# Reshaping a nanobody against ferrous iron transport protein A

The nanobody covers a strand of Ruminobacter ferrous iron transport protein A, along with neighbouring helices and loops. Its CDR3 pairs with the strand's backbone, while CDR2 rests on an adjoining, mostly nonpolar patch. All structures and binding outcomes here are computed predictions, not experimental results.

Target: MILKDMKVGQRGRIIKLHSEGTYNRRLCEMGFIPGTEFTVTHCAPLGSPMAIAVRGYEIIVGIDDARKVEVETI

Starting nanobody: QVQLVESGGGLVQAGGSLRLSCAASGRTSSITAFGWFRQAPGKEREIVGAIVWALDPPYYADSVRGRVTISRDYAQNTVYLQMNSLKPEDTAVYYCAAVAGSESFNINDPNDYDYWGQGTQVTVSS

Here is the predicted structure of the unmutated complex.
Amino acid sequence: MILKDMKVGQRGRIIKLHSEGTYNRRLCEMGFIPGTEFTVTHCAPLGSPMAIAVRGYEIIVGIDDARKVEVETI
Amino acid sequence: QVQLVESGGGLVQAGGSLRLSCAASGRTSSITAFGWFRQAPGKEREIVGAIVWALDPPYYADSVRGRVTISRDYAQNTVYLQMNSLKPEDTAVYYCAAVAGSESFNINDPNDYDYWGQGTQVTVSS
């Protein structure tokens, strides 16, 4: 499933990202790497932006990124 | 171009309160979030809290949770940081910062913020 479709309070694990150059590097630097666990903490009424908690950080995820991150619920 | 100006800092006794203001001017329509950061002597700049336009409620760091409130005045393009029950360890320079655009960002990372004020000193005496 993709990150965009997760709901507030769900826990997940990152499976896969798109591998587009600089864009993918920025996501990896923020902690979007395969195997990373996260919790969805907030979601705007229209589904974007959304917030996730990762290793003590709070990441605000824009719609383009939320569509490109494959995840699983845990 | 966006300019941020902080005000409201000063000297206060432990247990007291202060309200900081951050006035934004310029091309503010692209701003999607404001963050309050602080830097104590000899320490790295750390998040205090942030308000993201589309999300509720504001984010607060654990070290200040329950003692601070972030609010905004859309008519004046101003964001406030209300601090209560102040402690000597809250002594720091407080900075307002803003994020522009819709890209993903880490609330906690100062390097993800596009615009910064010059800071206002808060000193809490015991």
């Amino acid at each position: 499933m993709i990150l965009k479709d997760m709901k507030v309070g769900q826990r997940g694990r990152i499976i896969k990202l798109h591998s587009e150059g600089t864009y993918n590097r920025r996501l990896c630097e923020m902690g979007f790497i395969p195997g990373t666990e996260f919790t969805v903490t907030h979601c705007a009424p229209l589904g974007s932006p959304m917030a996730i908690a990762v290793r003590g950080y709070e990441i605000i995820v824009g719609i383009d990124d939320a569509r490109k991150v494959e995840v699983e619920t845990i | 171009q966006v300019q941020l100006v902080e005000s409201g800092g000063g000297l206060v006794q432990a247990g007291g309160s202060l309200r900081l203001s951050c006035a934004a001017s310029g091309r503010t329509s692209s701003i999607t979030a404001f963050g309050w950061f602080r830097q104590a002597p000899g320490k790295e700049r750390e998040i205090v809290g942030a308000i993201v336009w589309a999300l509720d409620p504001p984010y607060y760091a654990d070290s200040v949770r329950g003692r601070v409130t972030i609010s905004r005045d859309y008519a004046q393009n101003t964001v406030y940081l209300q601090m209560n029950s102040l402690k000597p360890e809250d002594t720091a320079v407080y900075y307002c910062a803003a994020v522009a655009g819709s890209e993903s960002f880490n609330i906690n990372d100062p390097n993800d913020y596009d615009y910064w004020g010059q800071g206002t000193q808060v000193t809490v005496s015991s």

Numbering is sequential along each chain. Each step swaps nanobody residues in the parent, the best design so far.

## I107H

What does histidine do in place of I107, which lies against target E58 and I60 and pairs backbones with E58?

It scores below the parent, with no reliable pose. A polar ring probably suits the I60 surface less than an aliphatic group.

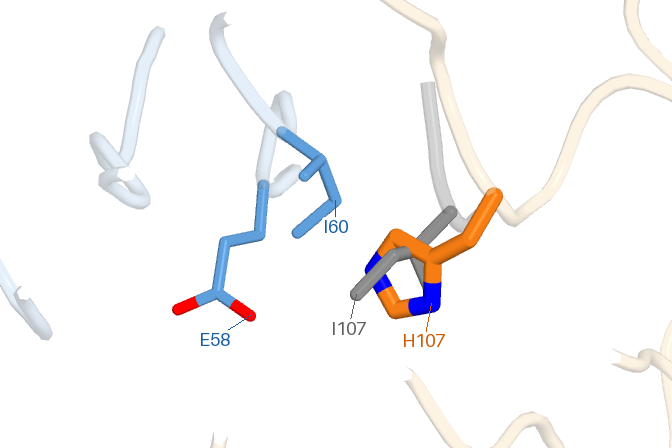
I107H beside target E58 and I60, with the old side chain gray, the new one orange and target residues blue. In every panel, a dashed line is a polar contact in that particular model; the text goes by what most predictions agree on, which may be fewer bonds.

## L55F

L55 contacts target H42, C43, A44 and P49, so how does phenylalanine compare?

The two score about level, and leucine stays. The ring also reaches target M50, A51 and I60, but the extra coverage brings no evident benefit.

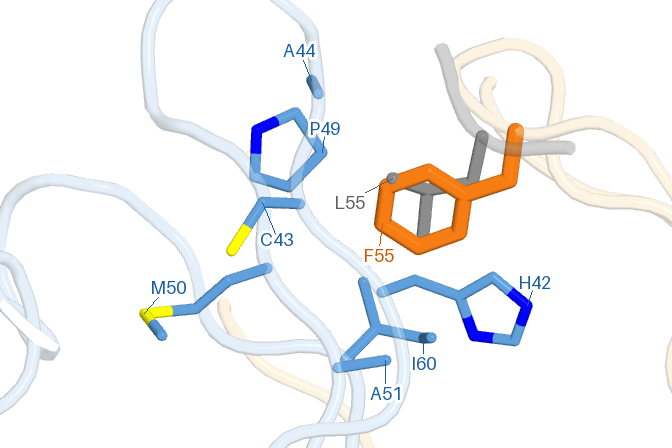
L55F with target H42, A44, P49 and I60.

## S102P

What if S102, which only grazes target G62, becomes proline?

The design scores alongside the parent and is not kept. Proline also just grazes G62, suggesting that little depends on this side chain.

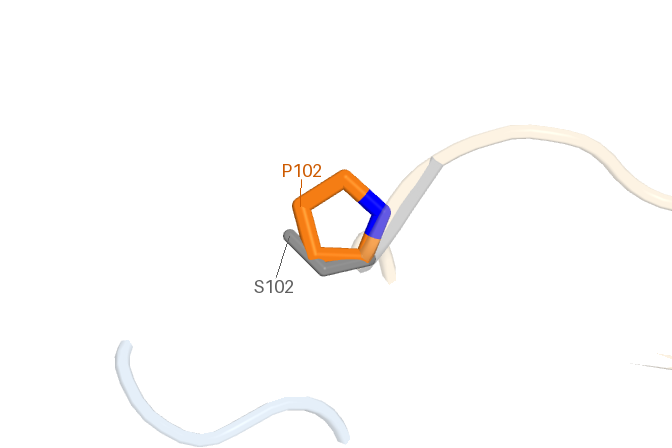
S102P, with no target residue near enough to draw.

## A54W + S104H + F105Y + N106I

A54 touches target P49, S104 hydrogen-bonds to target R26, G62 and D65, F105 pairs with target I60, and N106 meets target Y57 and I59. What follows when all four change?

The result scores far below the parent and has no dependable pose. Crowding is plausible, though no single swap can be blamed.

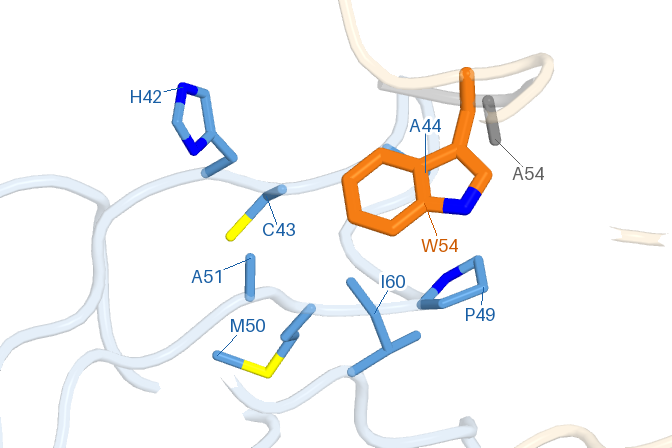
A54W near target H42, P49 and I60.

## D56H + S102H + E103K + S104F

D56, S102 and E103 skim target H42, G62 and R26, respectively. How does replacing them along with the hydrogen-bonding S104 turn out?

This variant scores far below the parent, and its placement is uncertain. Losing serine's hydroxyl may matter, as may the shift toward positive charge.

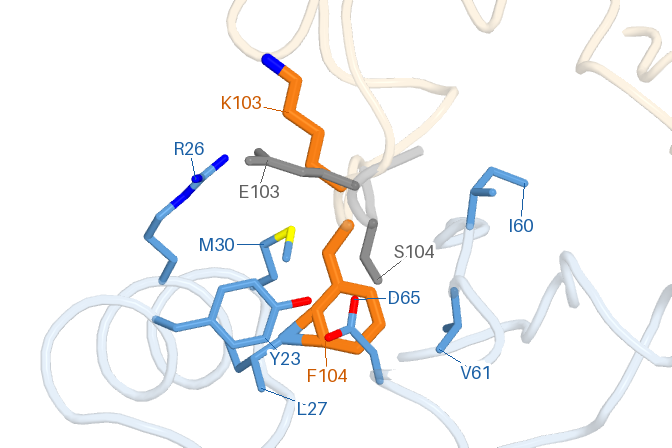
S104F + E103K near target Y23, R26, M30 and D65.

## S104I

The S104 side chain hydrogen-bonds to target D65 and the G62 backbone. What happens with isoleucine?

It scores below the parent. Isoleucine keeps the backbone bond to target R26 and contacts Y23, L27, M30, F32, I59, V61 and D65, yet this packing apparently cannot repay the lost hydroxyl bonds.

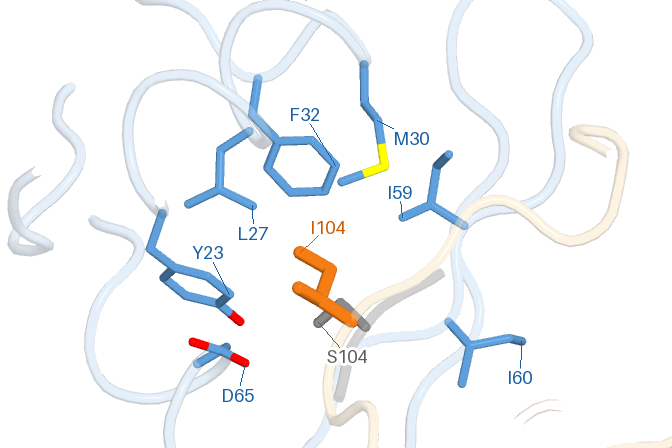
S104I among target Y23, L27, M30, F32 and D65.

## S104V

And if the smaller valine takes serine's place by target G62 and D65?

Valine scores far below the parent, without a trustworthy pose. It too lacks a hydroxyl, and may recover less packing than isoleucine.

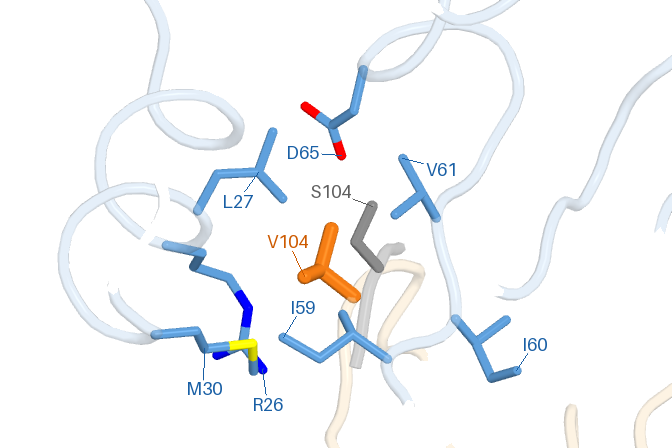
S104V near target R26, M30, V61 and D65.

## N108G

N108 leans on target Y57 and hydrogen-bonds to the E58 backbone. What does removing its side chain do?

Glycine scores about even with the parent, which stays. It makes no lasting contact, so asparagine's interactions seem dispensable.

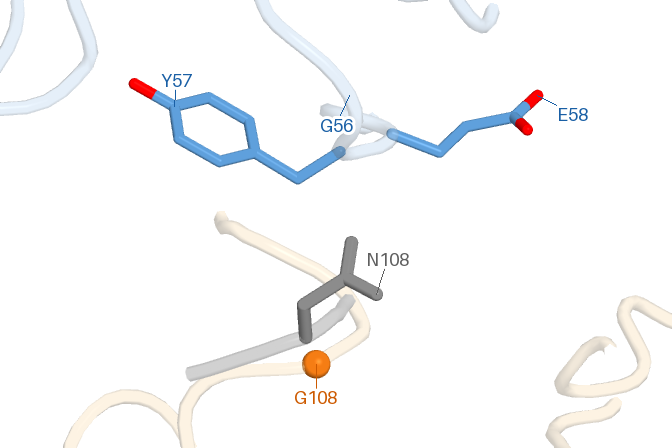
N108G beside target G56, Y57 and E58.

## V52F + L55Y + F105W + N106T

V52 and F105 touch target I60, L55 covers the target's H42 patch, and N106 meets target Y57 and I59. How do three larger aromatics and a threonine fare?

They score much like the parent and are not retained. F52 adds target P49, Y55 keeps only H42, and W105 and T106 preserve the old contacts. Gains and losses may cancel.

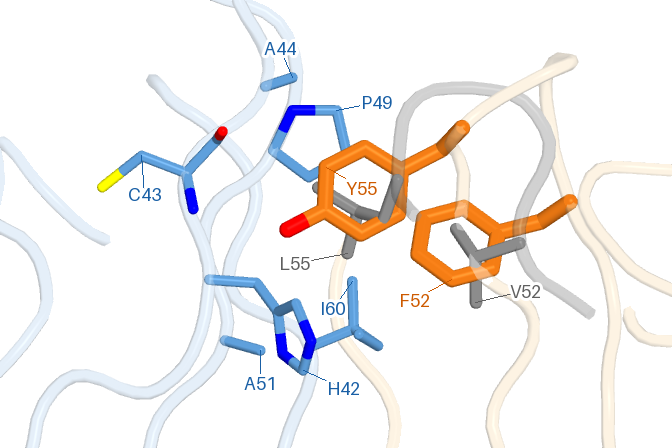
L55Y + V52F with target H42, P49 and I60.

## E103S + F105L + N106L + I107L

E103 brushes target R26, while F105, N106 and I107 follow the target strand from Y57 to I60. What comes of a serine and three leucines?

The design scores far below the parent and cannot be placed reliably. Changing three consecutive side chains may unsettle the strand pairing.

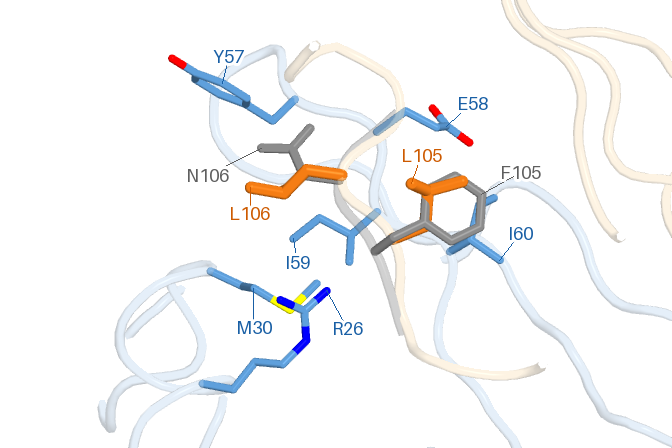
F105L + N106L along target Y57, E58, I59 and I60.

## N108M

How does methionine compare with N108, which contacts target Y57 and the E58 backbone?

It scores roughly level, and asparagine stays. Methionine rests on Y57 without the hydrogen bond, again suggesting that this bond contributes little.

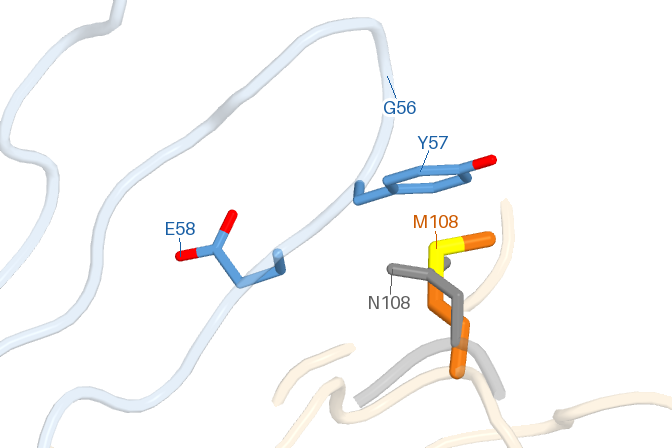
N108M beside target G56, Y57 and E58.

## P57T

P57 in CDR2 makes only glancing contact with target H42. What does threonine change?

It scores far above the parent and is carried forward. T57 itself still only skims H42, so its contacts do not explain the gain. Elsewhere, E103 gains a backbone bond to target G62, though it nears the like-charged D64, and S104 meets target M30, while L55 leaves target C43 and P49. Removing proline's constraint may let the loops settle differently.

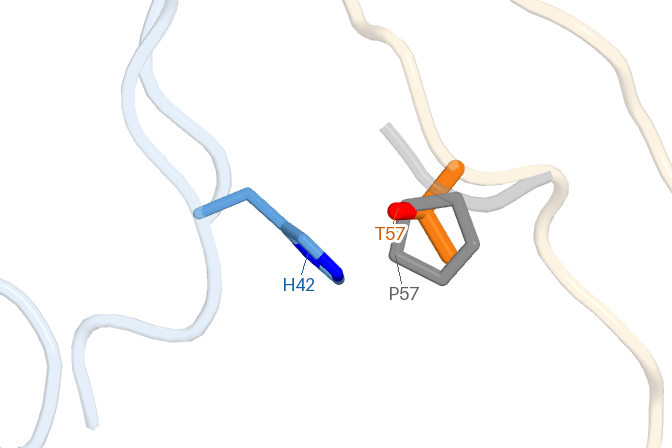
P57T beside target H42.

## L55R + S104R + N106I + I107F

L55 now touches target H42 and A44, S104 contacts target M30, G62 and D65, N106 skims the strand, and I107 pairs with it. What if all four are replaced?

The combination scores far below the new parent, with no credible pose. Arginine may be too long for serine's site, though the other swaps could contribute.

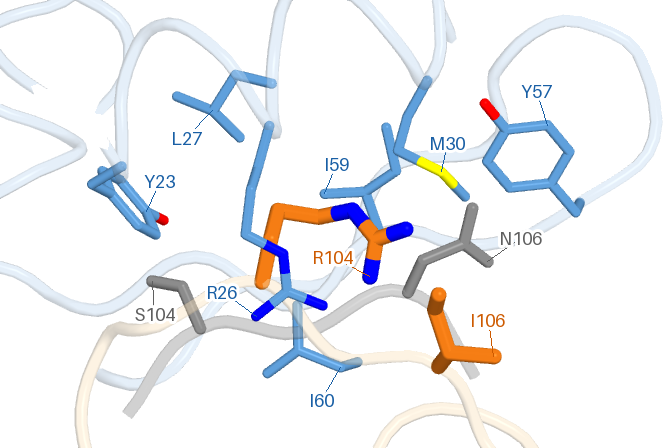
S104R + N106I near target R26, M30, Y57 and I59.

## V52L + Y59R + S104D + F105L

V52 and F105 lie against target I60, Y59 against target E58, and S104 bonds to target D65. How does this set of swaps fare?

It scores far below the parent and leaves the pose unresolved. Repulsion between the new aspartate and D65 is one possible cause.

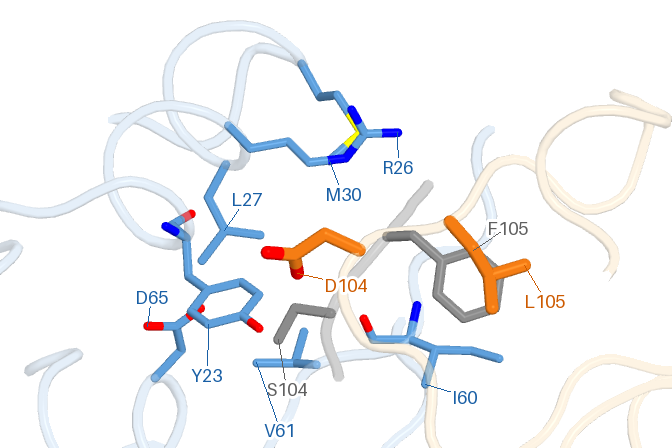
S104D + F105L near target R26, I60 and D65.

## S104Y

What about tyrosine alone at S104, between target M30, G62 and D65?

Tyrosine scores far below the parent, and no convincing pose emerges. Its hydroxyl sits beyond a bulky ring, probably too far out to reproduce serine's bonds.

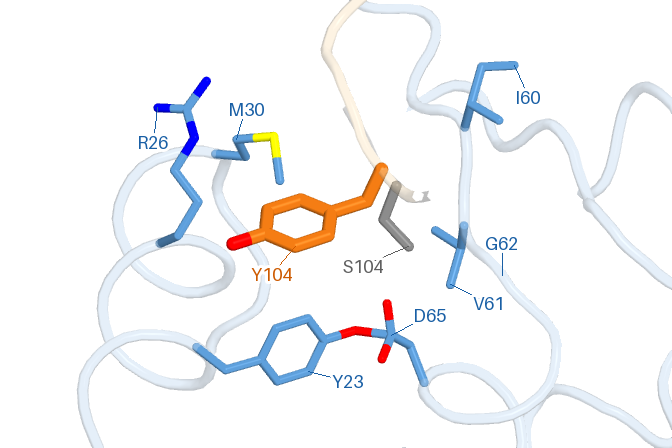
S104Y with target M30, G62 and D65.

## L55F + E103Q + S104A + N108D

L55 touches target H42 and A44, E103 and S104 both bond to target G62, and N108 bonds to target E58. What results from swapping them together?

The variant scores far below the parent. F55 spreads across more surface and nanobody D112 gains a salt bridge to target R26, but both G62 bonds vanish, A104 makes only a backbone bond to target D65, and D108 hardly engages. The lost bonds plausibly outweigh the additions.

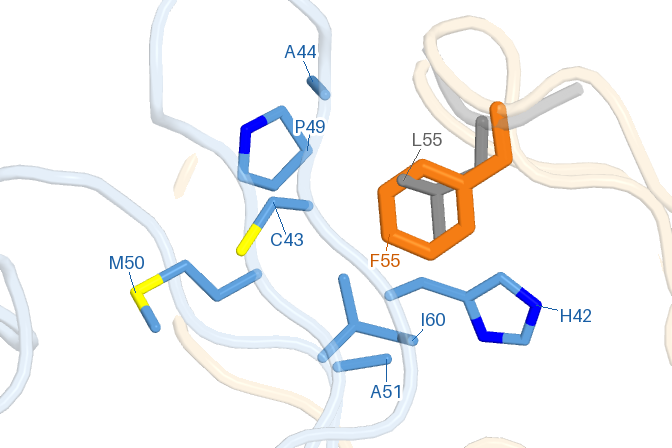
L55F with target H42, P49, M50 and I60.

## Y59H + S104F + F105S + I107R

Y59, F105 and I107 together cover target E58 and I60, while S104 bonds to target G62 and D65. Where do these replacements leave the design?

It scores far below the parent, with its placement in doubt. Stripping nonpolar cover from I60 and losing the hydroxyl at 104 are both likely costs.

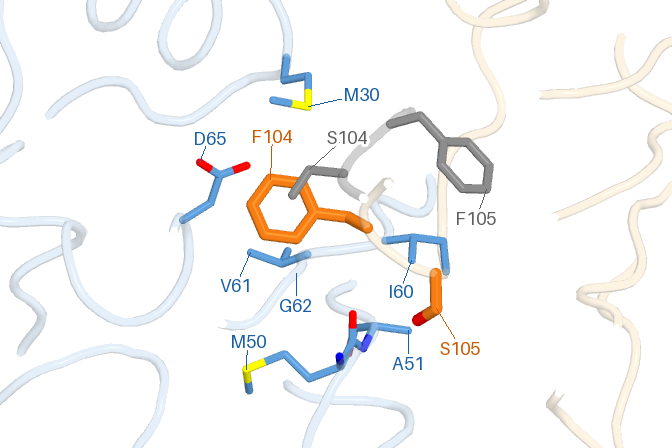
S104F + F105S laid onto the parent's pose, near target M30, I60 and D65.

## S104Y + F105W + N106R + N108Y

S104 bonds to target G62 and D65, F105 pairs with target I60, N106 skims the strand, and N108 touches target Y57. What happens when each grows?

Together they score far below the parent and yield no reliable pose. S104Y did likewise alone, so it may be enough to explain this.

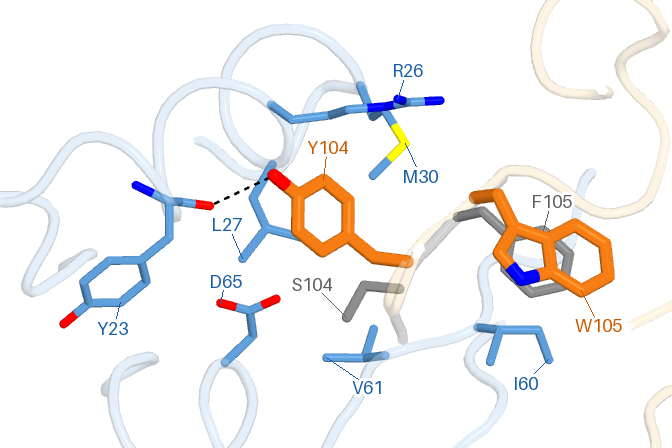
S104Y + F105W near target R26, M30, I60 and D65.

## T32K + S104T + N106R + I107V

T32 in CDR1 has no steady partner, S104 contacts target M30, G62 and D65, N106 skims the strand, and I107 covers target E58 and I60. How do these four swaps compare?

They score above the parent and are all kept. T104 preserves serine's bonds, adds packing against target V61 and bonds to target R26 through its backbone. R106 lies along target M30, Y57 and I59, V107 retains isoleucine's contacts, and K32 stays unengaged. Added packing around a preserved hydroxyl may explain the gain, but no swap is tested alone.

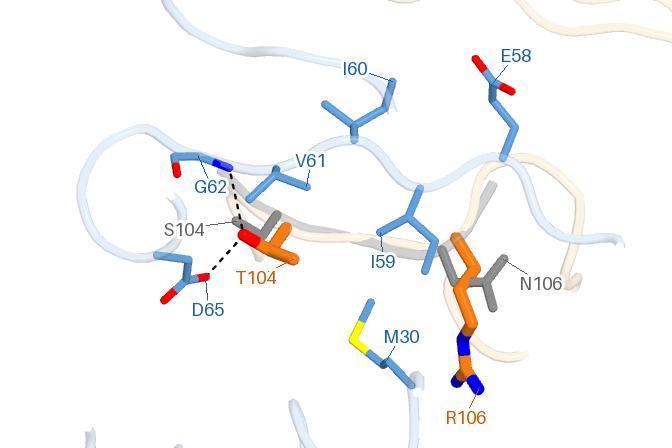
S104T + N106R with target M30, I59, V61, G62 and D65.

## The resulting nanobody

The best design carries T32K + P57T + S104T + N106R + I107V. It scores far above the start, and its interface is predicted with confidence.

Final sequence: QVQLVESGGGLVQAGGSLRLSCAASGRTSSIKAFGWFRQAPGKEREIVGAIVWALDTPYYADSVRGRVTISRDYAQNTVYLQMNSLKPEDTAVYYCAAVAGSETFRVNDPNDYDYWGQGTQVTVSS

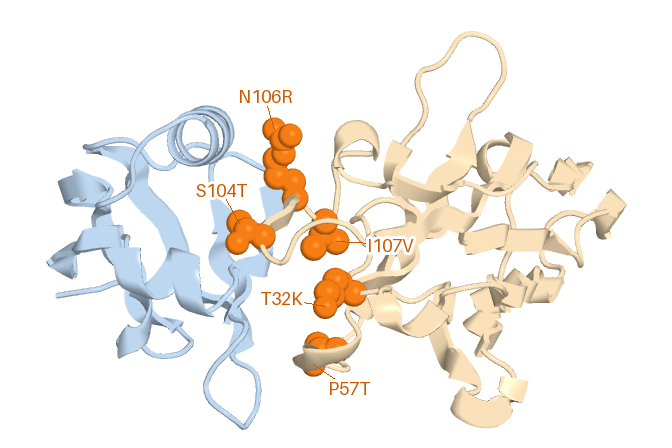
The final complex, with the target pale blue, the nanobody pale orange and side chains that differ from the start as orange spheres.

## What does this target want from a binder?

The predictions favor a CDR3 whose backbone at 103, 105 and 107 pairs with target G62, I60 and E58. Position 104 appears to need a small hydroxyl side chain, serine or threonine, reaching target G62 and D65. The favored designs have an aromatic at 105 and isoleucine or valine at 107, both against target I60, and the best has arginine at 106. Positions 102 and 108 seem tolerant.

In CDR2, the predictions strongly prefer threonine to proline at 57, while larger rings at 52 and 55 show no advantage. They argue against histidine at 107 and against bulky or purely nonpolar residues at 104, even when these touch more of the target. Charged residues at 104 also fare poorly, though they are tried only alongside other swaps.